# Minibinder mutants against a Eubacteriales phosphotyrosine protein phosphatase I domain-containing protein

Target sequence: MNILFVCTVNTCRSVMAEAIFNKIESENLIIAKSAGISIIKGSVVTENAAMEILNDLNIDIRGREAISINEDKLRDSDLVLTMTNYSREFIKENFPKYKEKIFSICEYAGVSGEILDPYGSSISVYEKIYRKLKGLMPIVLDKIKEEGRA

Starting binder: NEDERFLRRTKRLYRFYKKNGGDSATAEAFKEAIKEFAKTGDRKAFWEALQEASQENPDIIRKFFQ

All structures and binding outcomes here were computed, not measured.

## Mutant 1

Binder arginine 5 went to glutamine and glutamine 66 to arginine. Arg5 had rested on target Glu93, and the Gln66 backbone had hydrogen-bonded to target Arg13 and Asp117.

Computed binding hardly moved, so the starting design remained the incumbent. Gln5 still touched Glu93, while Arg66 lost the backbone bonds, which were apparently dispensable. Throughout, mutated residues are the binder's and their contact partners are the target's.

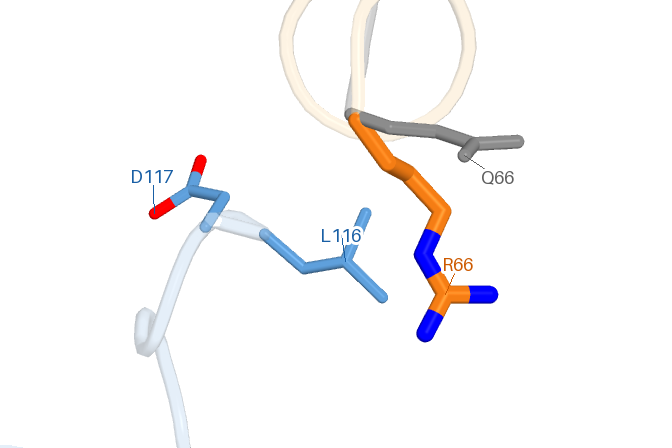
Glutamine 66 to arginine near Leu116 and Asp117, with the old side chain gray, the new one orange and target residues blue. Here and below, any dashes link polar atoms that lie close in one sampled model; a bond that most other predictions lack is treated as absent in the text.

## Mutant 2

The mutations were glutamate 2 to isoleucine, glutamine 51 to methionine, arginine 62 to tyrosine and phenylalanine 64 to tyrosine. Glu2 had formed a salt bridge with Lys99, and Arg62 with Asp117. Gln51 had grazed Ser38, and Phe64 had lain against Tyr86.

The mutant came out behind in the prediction. Tyr64 added a hydrogen bond to Tyr86, but the salt bridges at 2 and 62 vanished, possibly outweighing it.

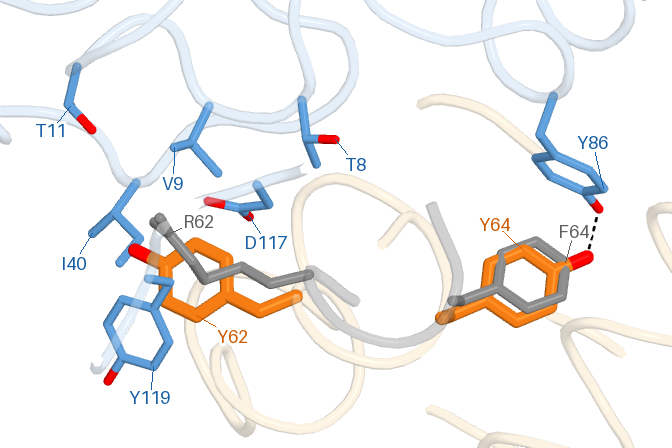
Arginine 62 and phenylalanine 64 to tyrosine, with target Val9, Tyr86, Asp117 and Tyr119.

## Mutant 3

Phenylalanine 6, which had covered Glu93 and Asn94, went to serine. Glutamine 55, hydrogen-bonded to the Ile39 and Lys41 backbone, went to asparagine.

The prediction was about level, and the incumbent stayed. Ser6 made little contact, suggesting the ring was not essential. Asn55, still an amide, kept the bond to Lys41.

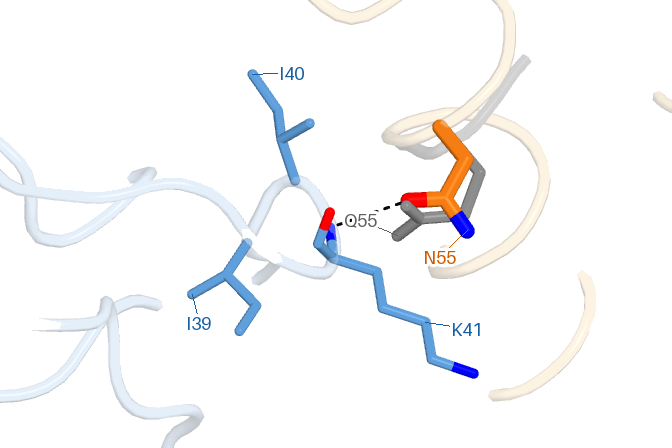
Glutamine 55 to asparagine beside target Ile39, Ile40 and Lys41.

## Mutant 4

Serine 54 went to histidine and phenylalanine 65 to glutamine. Ser54 had hydrogen-bonded to Ser38, and Phe65 had nestled among Thr8, Ile37, Tyr86 and Phe90.

Computed binding fell sharply, with no reliable placement of the binder. A polar amide probably suited that largely hydrophobic patch poorly, though histidine may also have crowded Ser38.

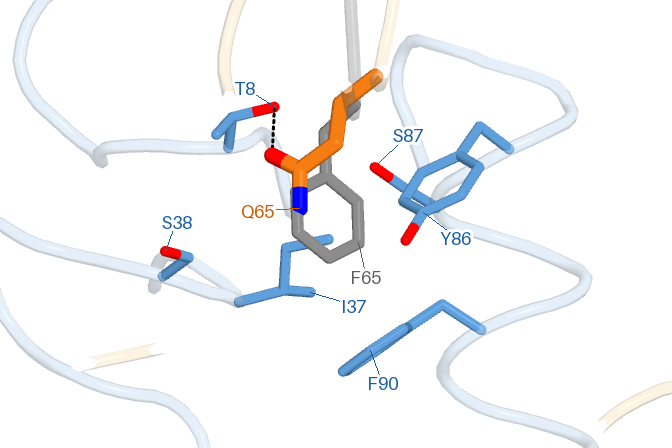
Phenylalanine 65 to glutamine among target Thr8, Ile37, Tyr86 and Phe90.

## Mutant 5

This mutant took leucine 50 to methionine, glutamine 55 to valine and arginine 62 to leucine. Leu50 had touched Ser38 and Phe90, Gln55 the loop at Ile39 to Lys41, and Arg62 Val9, Asp117 and Tyr119.

It finished far behind in the prediction, its pose uncertain. Valine and leucine side chains cannot make hydrogen bonds or salt bridges, a plausible cause.

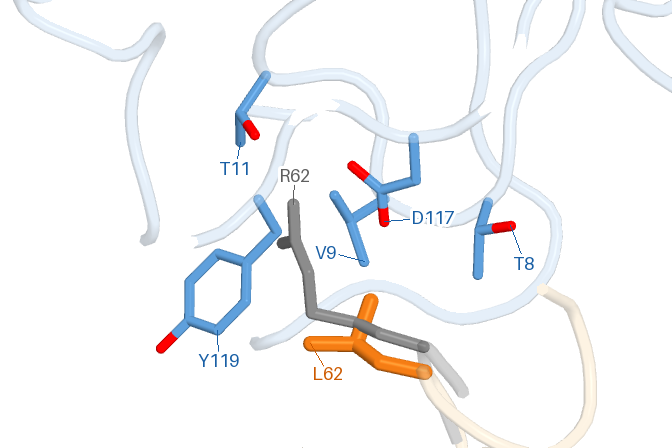
Arginine 62 to leucine near target Val9, Asp117 and Tyr119.

## Mutant 6

In the third helix, phenylalanine 46 went to aspartate and leucine 50 to phenylalanine. Both had leaned on Phe90, and Leu50 also on Ser38.

Computed binding went up by a wide margin, making this the incumbent. Phe50 reached Ile37 as well as Ser38 and Phe90, whereas Asp46 only brushed Asn94. The larger ring likely filled the hydrophobic surface better, although neither mutation was tried alone.

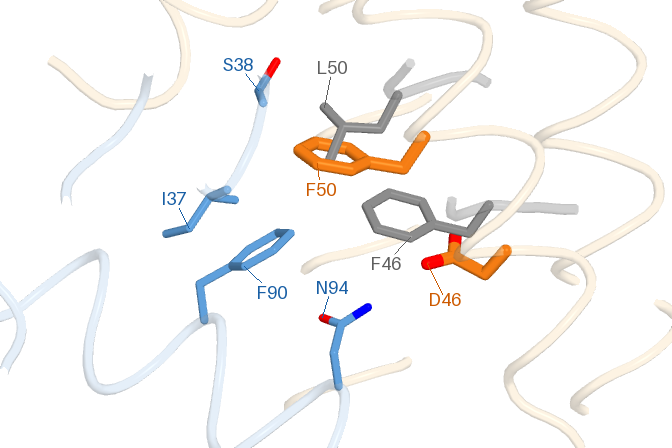
Leucine 50 to phenylalanine and phenylalanine 46 to aspartate, with target Ile37, Ser38, Phe90 and Asn94.

## Mutant 7

Glutamate 2 went to serine, phenylalanine 50 to asparagine, glutamine 51 to arginine and glutamine 55 to phenylalanine. Glu2 had paired with Lys99, Phe50 had spanned Ile37 and Phe90, Gln51 had grazed Ile37, and Gln55 had bonded to the loop backbone.

Computed binding dropped steeply, and no dependable pose emerged. Losing the ring at 50 and the amide at 55 may both have mattered.

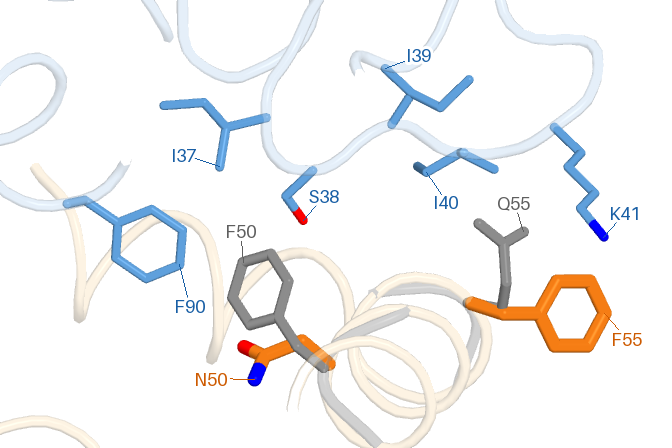
Phenylalanine 50 to asparagine and glutamine 55 to phenylalanine, overlaid on the incumbent's pose near target Ile37, Lys41 and Phe90.

## Mutant 8

Here glutamate 2 went to isoleucine, arginine 43 to threonine, phenylalanine 50 to isoleucine and arginine 62 to lysine. Arg43 had hydrogen-bonded to the Glu93 backbone. The others had contacted Lys99, Phe90 and Asp117, respectively.

The prediction put it well behind, without a settled pose. Shorter side chains at 43, 50 and 62 perhaps fell short of their partners.

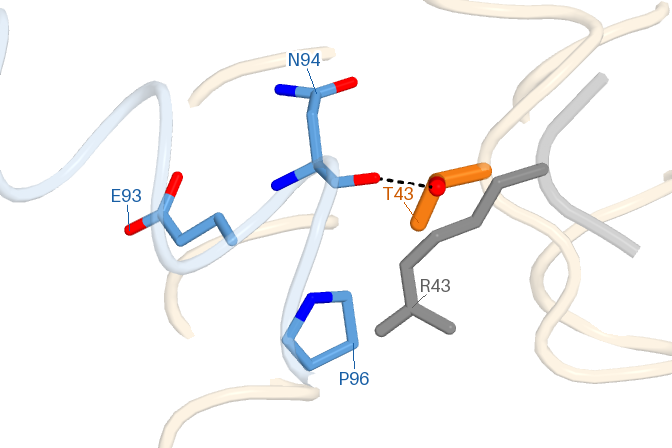
Arginine 43 to threonine beside target Glu93, Asn94 and Pro96.

## Mutant 9

The mutations were glutamate 2 to tyrosine, arginine 5 to glutamate, arginine 43 to lysine and glutamine 66 to phenylalanine. Glu2 had paired with Lys99, both arginines had touched Glu93, and Gln66 had skimmed Asp117.

Computed binding went down heavily, leaving the pose unresolved. Glu5 might have repelled Glu93, and lysine may have been a poor substitute for arginine's broader hydrogen-bonding group.

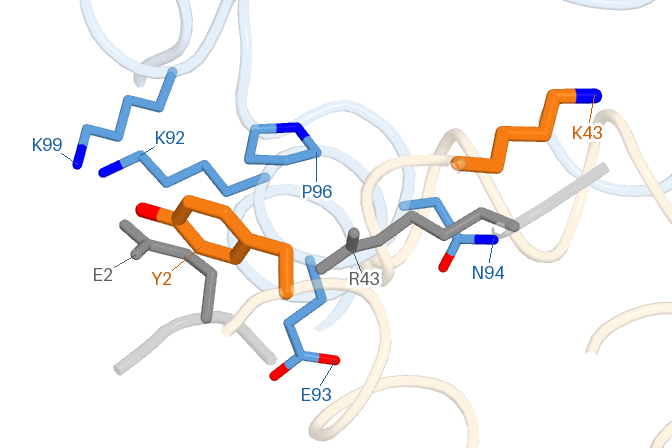
Glutamate 2 to tyrosine and arginine 43 to lysine, overlaid on the incumbent's pose near target Glu93, Pro96 and Lys99.

## Mutant 10

Glutamate 28, without a steady target contact, went to glutamine. Phenylalanine 64, lying against Tyr86, went to histidine.

This pair landed far behind in the prediction. His64 gained a hydrogen bond to Tyr86, while binder Arg9, Arg12 and Gln55 lost bonds to Asn94, Tyr86 and Lys41. These shifts did not clearly explain so large a drop.

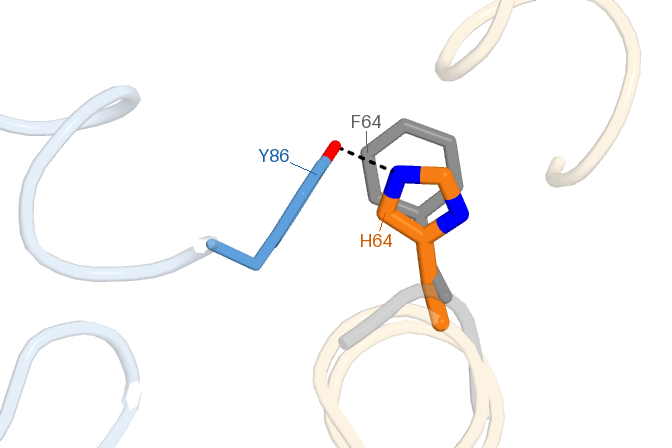
Phenylalanine 64 to histidine against target Tyr86.

## Mutant 11

Arginine 9 went to serine, serine 54 to threonine and arginine 62 to isoleucine. Arg9 had touched Phe90 and formed a salt bridge with Glu93, Ser54 had bonded to Ser38, and Arg62 had paired with Asp117.

Computed binding declined greatly. Thr54 kept its hydrogen bond, but Ser9 no longer covered Phe90 and Ile62 lost Asp117. Either loss could have contributed.

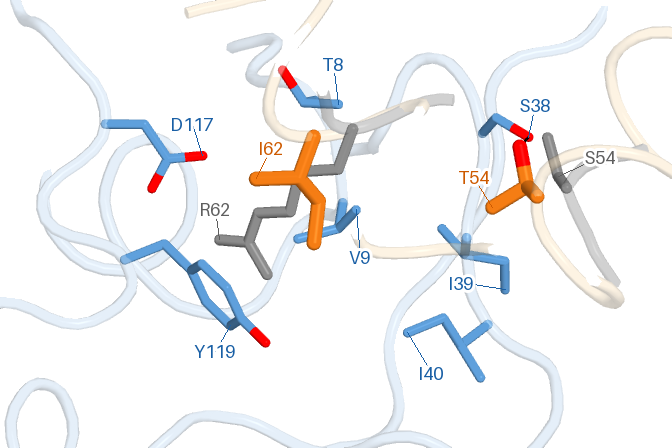
Arginine 62 to isoleucine and serine 54 to threonine, with target Val9, Ser38, Asp117 and Tyr119.

## Mutant 12

Threonine 10 went to alanine and glutamate 56 to valine. Neither had touched the target consistently.

The mutant trailed by a long way in the prediction and could not be placed reliably. Contacts offered no explanation, though the binder's own fold may have been disturbed.

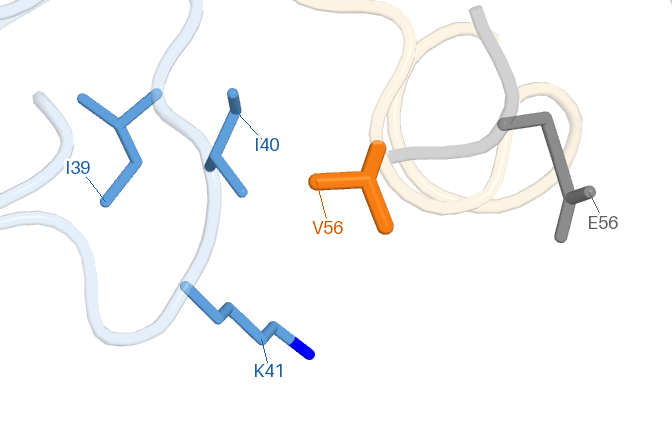
Glutamate 56 to valine, overlaid on the incumbent's pose near target Ile39, Ile40 and Lys41.

## Mutant 13

This mutant took arginine 12 to glutamate, glutamate 36 to aspartate, aspartate 46 to phenylalanine and phenylalanine 64 to histidine. Arg12 had hydrogen-bonded to Tyr86, and Phe64 had rested on it. Asp46 had brushed Asn94, and Glu36 had no steady partner.

It came out ahead in the prediction and became the incumbent. The restored Phe46 covered Phe90 and Asn94, and His64 bonded to Tyr86 as Glu12 let go. Since His64 also appeared in mutant 10, renewed packing on Phe90 was the likelier benefit, though this was not isolated.

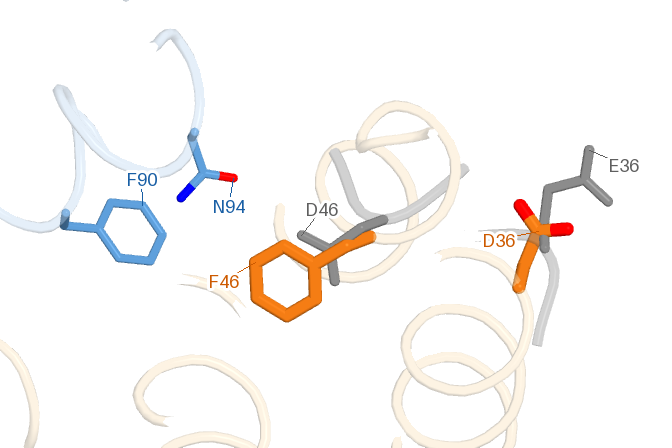
Aspartate 46 to phenylalanine and glutamate 36 to aspartate, with target Phe90 and Asn94.

## Mutant 14

Asparagine 1 went to serine and arginine 8 to lysine. Both had lacked lasting target contacts.

Computed binding was essentially unchanged, and the incumbent held. The replacements also stayed clear of the target, probably explaining the tolerance.

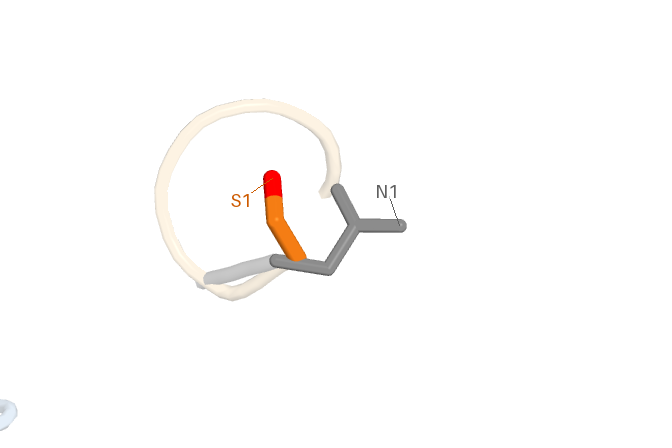
Asparagine 1 to serine, with no target residue near enough to draw.

## Mutant 15

Arginine 9 went to isoleucine, phenylalanine 30 to isoleucine and alanine 38 to lysine. Only Arg9 had held the target, lying across Tyr86, Glu89, Phe90 and Glu93 and forming a salt bridge with the last.

Computed binding went up, and this mutant took over as incumbent. Ile9 kept that packing without the charge, and binder Leu13 joined in on Phe90. Given serine's showing in mutant 11, position 9 seemed to need nonpolar bulk more than charge, though the other mutations may have helped.

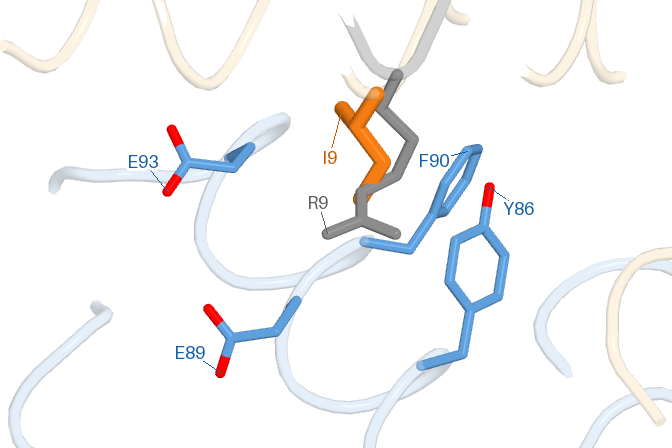
Arginine 9 to isoleucine against target Tyr86, Glu89, Phe90 and Glu93.

## Mutant 16

Phenylalanine 6 went to arginine, leucine 13 to tryptophan and glutamine 55 to tryptophan. Phe6 had covered Glu93 and Asn94, Leu13 had touched Phe90, and Gln55 had bonded to the Ile39 backbone.

The prediction left it far behind. Trp55 traded its hydrogen bond for packing on Ile40 and Lys41, Arg6 made little contact, and binder Arg5 lost Glu93. The bulky Trp13, still on Phe90, may have displaced the first helix.

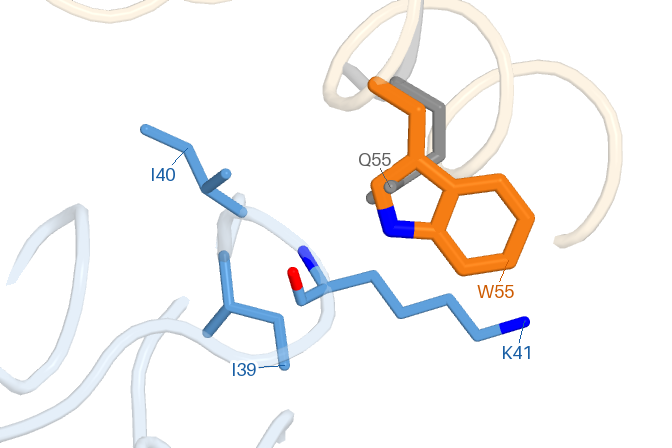
Glutamine 55 to tryptophan beside target Ile39, Ile40 and Lys41.

## Mutant 17

Glutamate 2 and glutamate 12 each went to aspartate, and serine 54 to glutamate. Glu2 had rested on Pro96, Glu12 had grazed Tyr86, and Ser54 had bonded to Ser38.

Computed binding went down a great deal. Asp2 paired with Lys99 and Glu54 still bonded to Ser38, but binder Gln51 and Gln55 lost their bonds to the Ile37 and Ile39 backbone. The longer Glu54 possibly pushed that loop away.

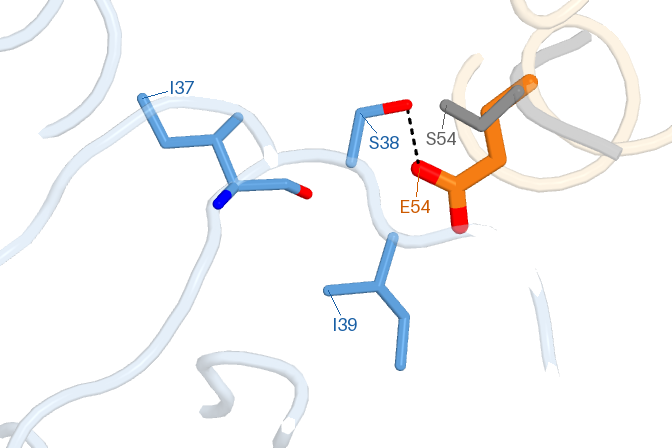
Serine 54 to glutamate near target Ile37, Ser38 and Ile39.

## What the predictions favored

Mutant 15 was the best overall, far ahead of the start in the prediction and with a confidently modelled interface. It carried forward Phe50 from mutant 6, Glu12, Asp36, His64 and the restored Phe46 from mutant 13, and its own Ile9, Ile30 and Lys38.

Final binder: NEDERFLRITKELYRFYKKNGGDSATAEAIKEAIKDFKKTGDRKAFWEAFQEASQENPDIIRKHFQ

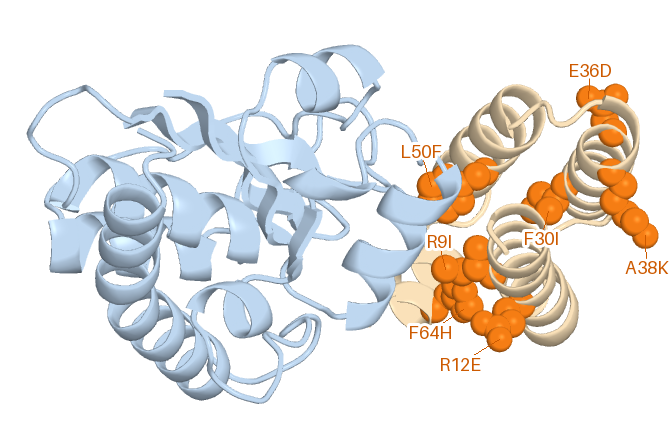
The final complex, with the target pale blue, the binder pale orange and side chains differing from the start as orange spheres.

The predictions favored hydrophobic cover over target Phe90 and nearby Ile37 and Tyr86, supplied by aromatic binder residues at 46, 47, 50 and 65 and aliphatic ones at 9 and 13. Around this core they favored a small Ser54 against target Ser38, an amide at 55 for the loop backbone, and arginines at 43 and 62 for the target's Glu93 backbone and Asp117.

Changes to avoid, judging mostly from combined mutations, were polar residues at 50 or 65, enlarging Ser54, hydrophobic residues at 55, and replacing Arg43 or Arg62, even with lysine. Positions without target contacts were not automatically safe to change.